Student: The target is a winged helix-turn-helix transcriptional regulator from Actinomycetes: MALPRTYESQNCSIARSLEVVGDRWTLLVIRSAFEGVRRFDDFQDVLGVARNVLTDRLNRLCDEGIMRRVPYQVRPERHEYRLTRKGVELWPAMMTLLMWGDRHYAPEGAPGDRRPSGL

The starting nanobody, numbered sequentially along its chain, is: QVQLQESGGGLVQAGGSLRLSCAASGSTFGIYAMGWYRQAPGKLRELVAAILDDGATIYADSVKGRFTISRDNAKNTVYLQMNSLKAEDTAVYYCNAVADPDGNWIQYWGQGTQVTVSS

Computed backbone of the complex, before any changes:
């Protein structure tokens, strides 16, 4: 029997959070939004992710109220993706994860120079 | 719009102390986090310290125990007290804010202030 694709049996807030932001690319979409990326094509250019995957991630983030769509053109209708307050509250977790990743997994550079790039 | 103005940089001997200040002005409602990044020549910009609107703090490992971030809510100002300075602390220090003055959460940056630690 295949393992479940959800964490329903885990009954913890980390598991519940991962149901929302735990899919591949999702946290990188959020990071890009903090760095000012707003439009679908710009997300795709920065991340190099397949269009259908990016669509799914952005739709899910909007459904969860982490991001929202803001129109900037009417004909044809085009919109930006902007972070909400709920989305911004992920910033400390992302910074801590970035720092942990830099400490343990950053590519080797000059001796003593393993500091992370900012968000 | 949010404007950030740094002050307090300069030349200091190793082992010395320096205090940076960053005042936020403009549409300062909706500031979620303020903090400091630094960038040395030929290196990537890295987080030094941040303070959230609830008072929680984040520090880079390289500065823990030596640097203290604090804020004065009445002045919309954050401070970075830098003690036991080392040559590797030499960098341009940038004030940063995560804010939503226009319904779009984004990072804002100051112009930077030079900190030089001589041996």
């Amino acid at each position: 029997m295949a393992l479940p694709r959800t964490y329903e049996s885990q009954n913890c807030s980390i598991a519940r959070s991962l149901e929302v932001v735990g899919d591949r690319w999702t946290l990188l979409v959020i990071r890009s939004a903090f760095e000012g990326v707003r439009r679908f094509d710009d997300f795709q250019d920065v991340l190099g992710v397949a269009r259908n995957v990016l669509t799914d991630r952005l739709n899910r983030l909007c459904d969860e109220g982490i991001m929202r769509r803001v129109p900037y053109q009417v004909r044809p209708e085009r919109h930006e993706y902007r972070l909400t307050r709920k989305g911004v509250e992920l910033w400390p977790a992302m910074m801590t994860l970035l720092m942990w990743g830099d400490r343990h997994y950053a590519p080797e550079g000059a001796p003593g120079d393993r500091r992370p790039s900012g968000l | 719009q949010v404007q950030l103005q740094e002050s307090g940089g300069g030349l200091v001997q190793a082992g010395g102390s320096l205090r940076l200040s960053c005042a936020a002005s403009g549409s300062t409602f909706g500031i979620y986090a303020m903090g400091w990044y630094r960038q040395a020549p030929g290196k990537l910009r890295e987080l030094v310290a941040a303070i959230l609107d609830d008072g929680a703090t984040i520090y880079a490992d390289s500065v823990k125990g030596r640097f203290t971030i604090s804020r004065d809510n009445a002045k919309n100002t954050v401070y970075l007290q830098m003690n036991s300075l080392k040559a590797e602390d030499t960098a341009v220090y940038y004030c940063n804010a995560v804010a939503d003055p226009d319904g779009n959460w984004i990072q804002y940056w100051g112009q930077g202030t030079q900190v030089t630690v001589s041996s």

Tutor: All the structures and binding effects we discuss are computed predictions, not measurements.

Student: What do the binder replacements Tyr32Phe in CDR1 and Gln107Glu in CDR3 do?

Tutor: They make a far poorer predicted binder. Tyr32 originally rests against target Arg85, Val88, Glu89 and Pro92, while Gln107 hydrogen-bonds to the backbone of target Leu119. The variant cannot be placed reliably, and neither replacement can be blamed alone.

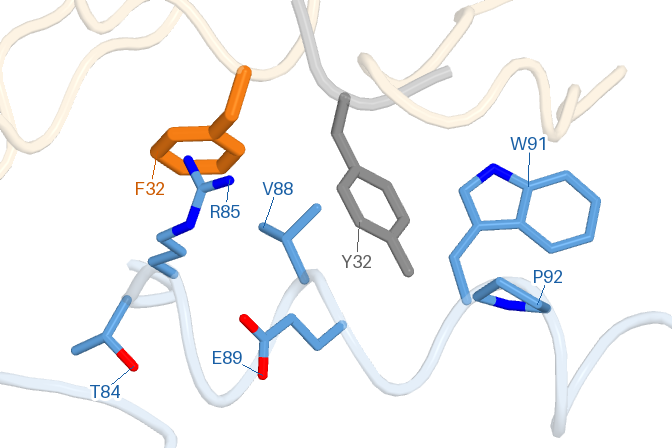
Tyr32Phe near target Arg85, Val88, Glu89 and Pro92, with the old side chain gray, the new one orange and target residues blue. Only one of the repeated predictions is pictured each time, with dashes for its possible hydrogen bonds; some don't hold up in repeat predictions, and the text doesn't count them.

Student: What about Tyr32Asn with Gly103Asp in CDR3?

Tutor: This is also a far poorer predicted binder. Gly103 starts with a backbone hydrogen bond to target Arg68, but the new contacts are uncertain. Losing the aromatic ring at 32 may be costly.

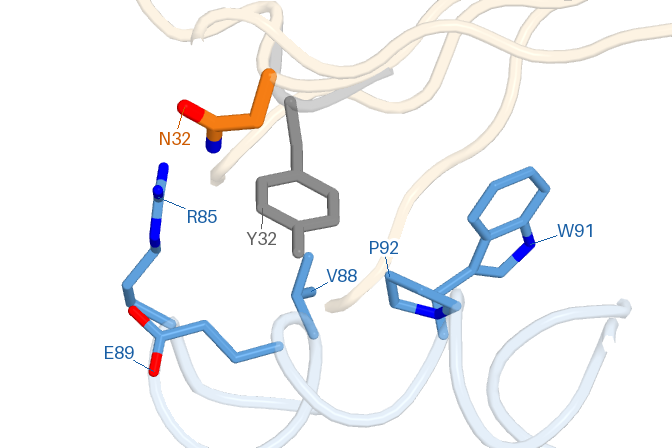
Tyr32Asn, overlaid on the earlier pose, near target Val88 and Pro92.

Student: And Gly103Asp with Phe29Glu and Gly30Glu in CDR1?

Tutor: That is a better predicted binder and becomes the working design. Asp103 keeps the backbone bond and adds a salt bridge to target Arg68, a plausible source of the gain, though it is not isolated. Neither glutamate makes steady contact. Binder Gln107 trades its bond to target Leu119 for packing against Phe34.

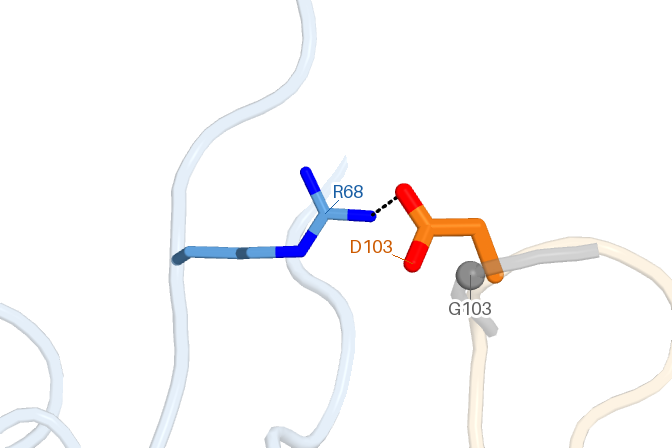
Gly103Asp beside target Arg68.

Student: How do Ala50Gly in CDR2 and Asn96Ile and Trp105Tyr in CDR3 fare?

Tutor: Predicted binding is about the same, so they are not kept. Gly50 loses contact with target Trp91 while Ile96 settles against it, perhaps compensating. Tyr105 covers target Leu83, Thr84, Arg85 and Val88, as tryptophan does.

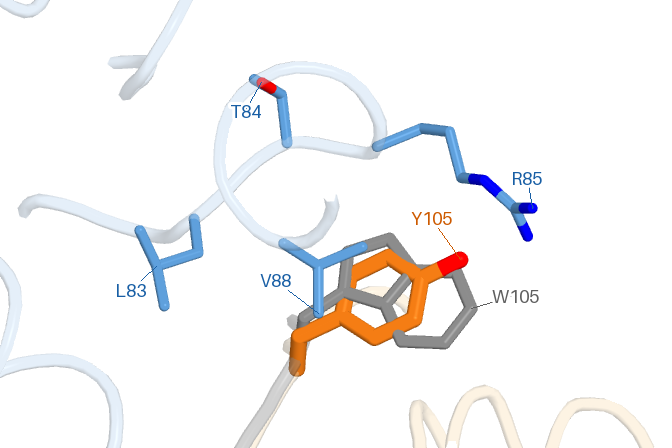
Trp105Tyr beside target Leu83, Thr84, Arg85 and Val88.

Student: What comes of Pro101Val and Gln107Glu in CDR3?

Tutor: A better predicted binder, and both carry forward. Position 101 has no lasting contact either way. Glu107 retains the packing and backbone bond with target Phe34 and adds a hydrogen bond to Trp91, whose ring NH suits a carboxylate. Binder Glu30 also gains a salt bridge to target Arg85.

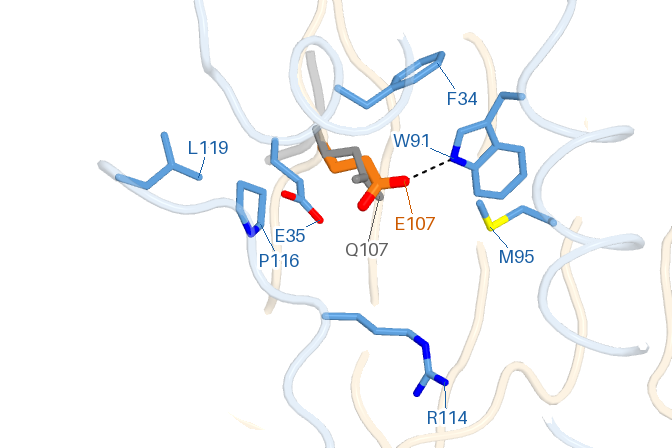
Gln107Glu near target Phe34 and Trp91.

Student: What does Asn104Glu do in that loop?

Tutor: It gives a far poorer predicted binder, with no dependable placement. Asn104 hydrogen-bonds to target Arg38 and lies against Arg82. An acid might seem suited to arginines, but the longer side chain may not fit.

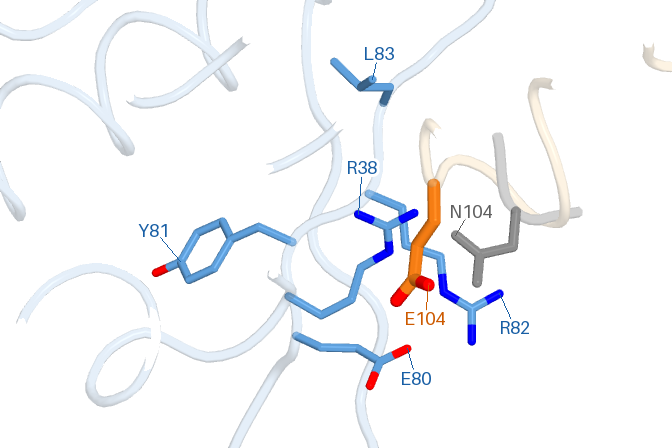
Asn104Glu, overlaid on the earlier pose, near target Arg38 and Arg82.

Student: And Glu30Thr?

Tutor: The prediction hardly moves, and Glu30 stays. Threonine gives up the salt bridge to target Arg85, suggesting that this pairing is dispensable.

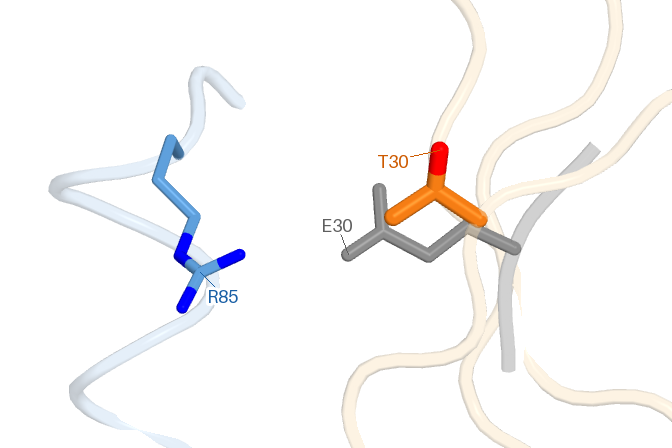
Glu30Thr near target Arg85.

Student: How about Tyr32Asp with Asp103Ser?

Tutor: The pair makes a far poorer predicted binder. Its position on the target is unresolved, but it removes both the ring lying against target Val88 and Pro92 and the charge pairing with Arg68. Either could matter.

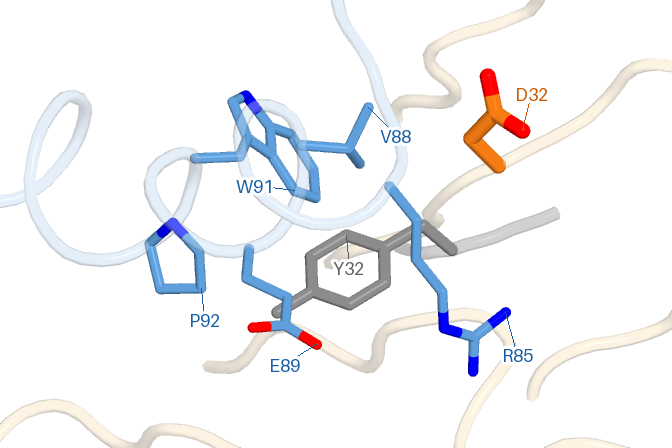
Tyr32Asp near target Val88, Glu89 and Pro92.

Student: What happens with Ile106Asp in CDR3?

Tutor: It is a comparable predicted binder and is not adopted. Contact with target Gly36 gives way to a salt bridge with Arg38, while binder Val98 and Glu107 lose their hold on target Phe34. Gains and losses may cancel.

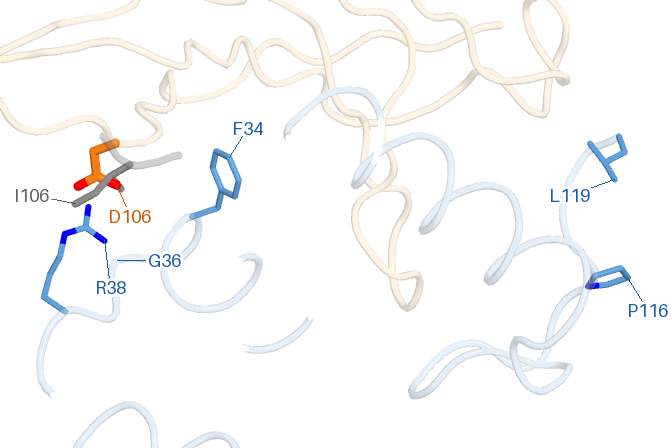
Ile106Asp near target Phe34, Gly36 and Arg38.

Student: And Ala50Leu?

Tutor: This variant is a far poorer predicted binder, with no convincing fit. Ala50 sits against target Trp91. Since glycine is tolerated alongside other replacements, the likely problem is too little room for leucine.

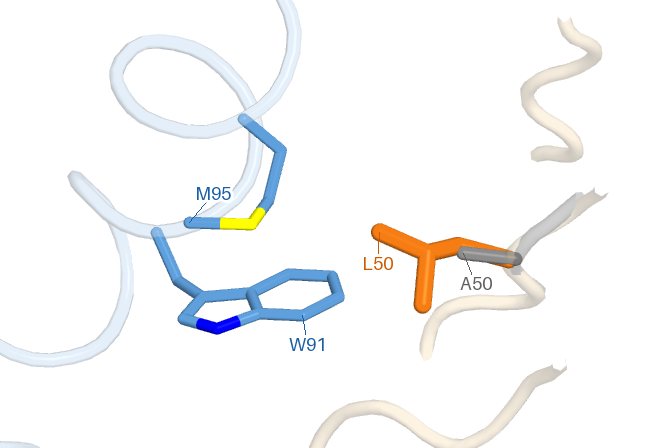
Ala50Leu, overlaid on the earlier pose, beside target Trp91 and Met95.

Student: What about Glu30Trp and Trp105Tyr with Asp53Gln in CDR2?

Tutor: Together they yield a far poorer predicted binder. Glu30 and Asp53 both pair with target Arg85, and their replacements make no steady contact. Tyr105 still packs, but lacks the backbone bond to target Arg38. Losing both salt bridges may cost much more than losing one.

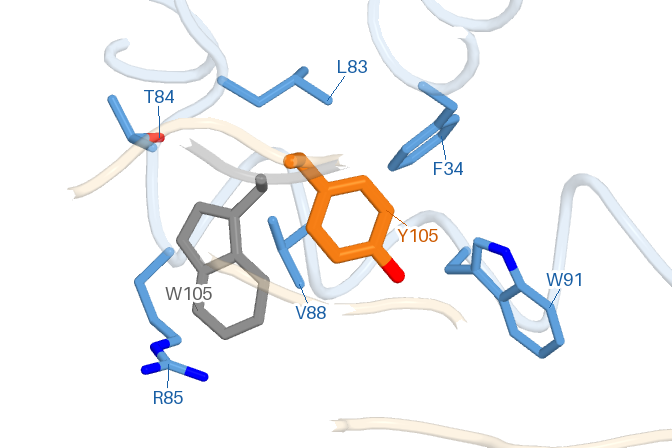
Trp105Tyr near target Phe34, Leu83 and Val88.

Student: How does Ile106Gly fare?

Tutor: It is a better predicted binder and becomes the working design. Glycine gives up the contact with target Gly36 and only grazes Phe34 and Arg38, while binder Trp105 gains packing against target Arg85. Less bulk or a freer backbone may help the loop settle.

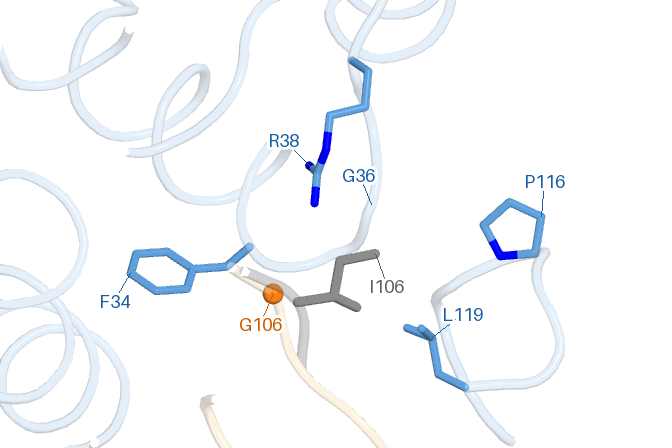
Ile106Gly near target Phe34, Gly36 and Arg38.

Student: What of Tyr32Phe with Ala56Gly in CDR2 and Asp100Leu in CDR3?

Tutor: Predicted binding is essentially unchanged, so the working design stands. Phe32 keeps tyrosine's contacts and also reaches target Trp91. Positions 56 and 100 have no consistent partner before or after.

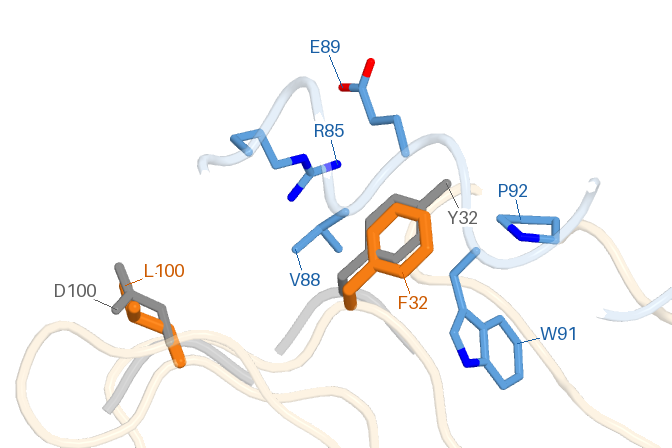
Tyr32Phe and Asp100Leu, with target Val88, Trp91 and Pro92.

Student: And Tyr32His, Val98Ala and Trp105Tyr?

Tutor: A far poorer predicted binder results, without a trustworthy structure. All three shrink packing side chains, including Val98 in CDR3, which touches target Phe34 and Trp91. Reduced nonpolar contact is a plausible cause, but their effects cannot be separated.

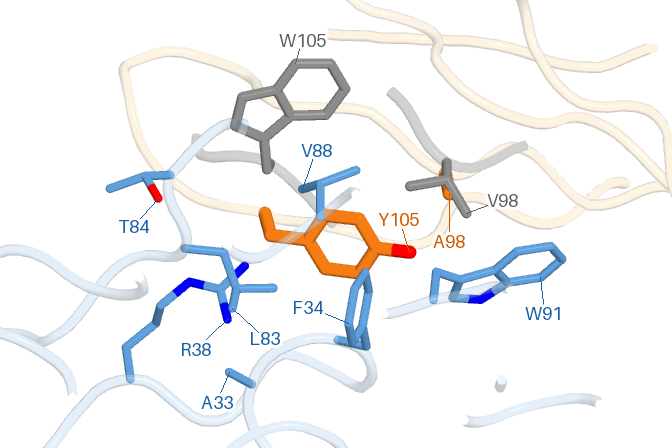
Trp105Tyr and Val98Ala, overlaid on the earlier pose, near target Phe34, Val88 and Trp91.

Student: What does Trp105Asn do alone?

Tutor: It makes a far poorer predicted binder that cannot be placed with confidence. A small polar amide probably cannot replace the broad ring across target Leu83, Thr84, Arg85 and Val88.

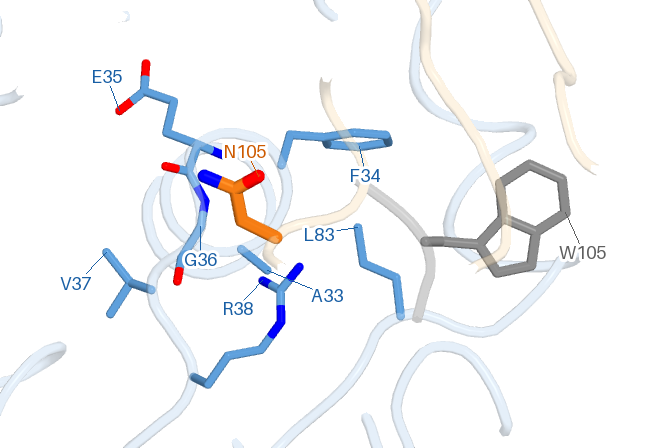
Trp105Asn, overlaid on the earlier pose, near target Phe34, Arg38 and Leu83.

Student: How about Asp100Asn, Asp103Gly and Glu107Ala?

Tutor: That combination is a far poorer predicted binder. Position 100 still has no steady partner, but Gly103 loses the salt bridge to target Arg68, and Ala107 loses the Trp91 hydrogen bond and Phe34 packing. Binder Asn104 and Trp105 also lose their bonds to target Arg38, suggesting a wider disturbance of the loop.

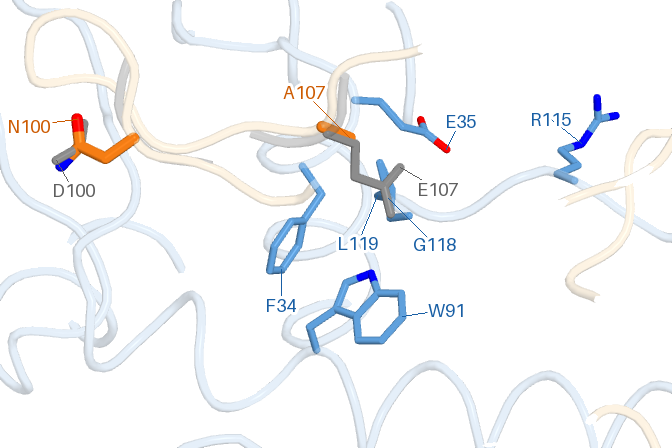
Glu107Ala and Asp100Asn, with target Phe34, Trp91 and Gly118.

Student: What about Trp105Arg with Asp53Val and Ile58Lys in CDR2?

Tutor: It too is a far poorer predicted binder, and its contacts are uncertain. It removes an acid paired with target Arg85 and puts positive charges where Ile58 meets target Pro92 and Trp105 meets target Val88 and Arg85. Any of these could hurt.

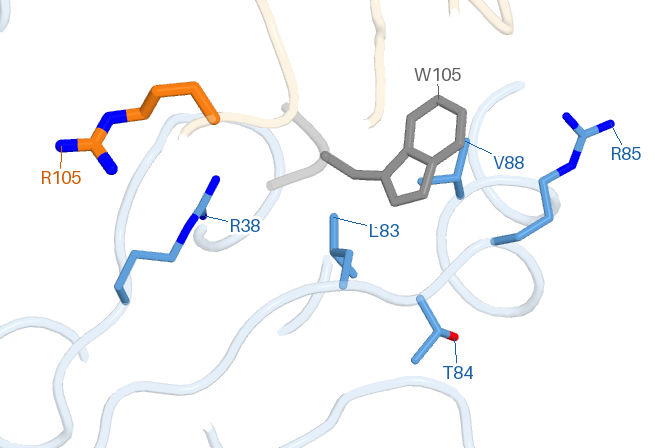
Trp105Arg, overlaid on the earlier pose, near target Arg38, Arg85 and Val88.

Student: And Tyr32Arg with Tyr59Arg in CDR2?

Tutor: These give a far poorer predicted binder with no settled placement. Tyr59 has no steady target contact, so suspicion falls on replacing the ring at 32 with a positive charge near target Arg85, though that is an inference.

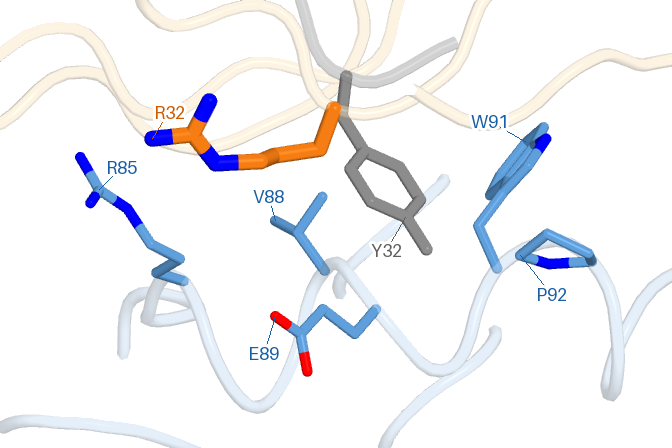
Tyr32Arg near target Arg85, Val88 and Glu89.

Student: What does Tyr32Phe do by itself?

Tutor: It leaves predicted binding about level, and Tyr32 stays. Phenylalanine meets the same target residues, Arg85, Val88, Glu89 and Pro92, so the hydroxyl appears unnecessary. Glu107 is present here too, and the contacts do not explain why that pair fares so badly in the starting design.

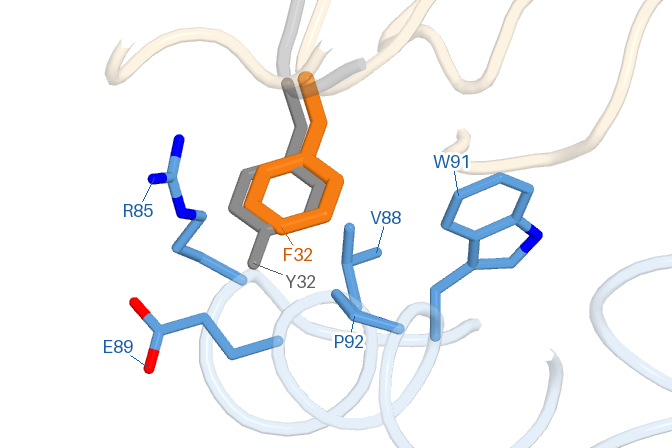
Tyr32Phe beside target Arg85, Val88, Glu89 and Pro92.

Student: Which design is best overall?

Tutor: The working design with Phe29Glu, Gly30Glu, Pro101Val, Gly103Asp, Ile106Gly and Gln107Glu is a far better predicted binder than the start, with a confidently modelled interface: QVQLQESGGGLVQAGGSLRLSCAASGSTEEIYAMGWYRQAPGKLRELVAAILDDGATIYADSVKGRFTISRDNAKNTVYLQMNSLKAEDTAVYYCNAVADVDDNWGEYWGQGTQVTVSS

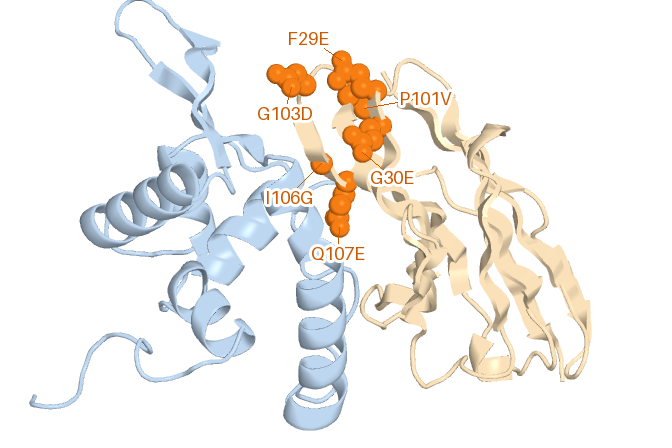
The whole final complex, with the target pale blue, the binder pale orange and side chains that differ from the start as orange spheres.

Student: What does this target want from a binder?

Tutor: The predictions favor aromatic rings against the target surface around Val88: tyrosine or phenylalanine at binder position 32, and tryptophan at 105, where tyrosine is tolerated in one combination. Binder Ala33, Ala50, Leu52 and Val98 form a nonpolar seat for target Trp91, and position 50 appears to need a small side chain.

Around that core, they favor binder Asp103 for target Arg68, Asp53 for target Arg85, Asn104 for target Arg38 and Glu107 for target Trp91, with glycine at 106. They disfavor leucine at 50, glutamate at 104 and asparagine at 105, along with combinations that put polar or charged replacements at 32 or strip away several interface acids. An extra salt bridge need not improve predicted binding if nearby packing is lost.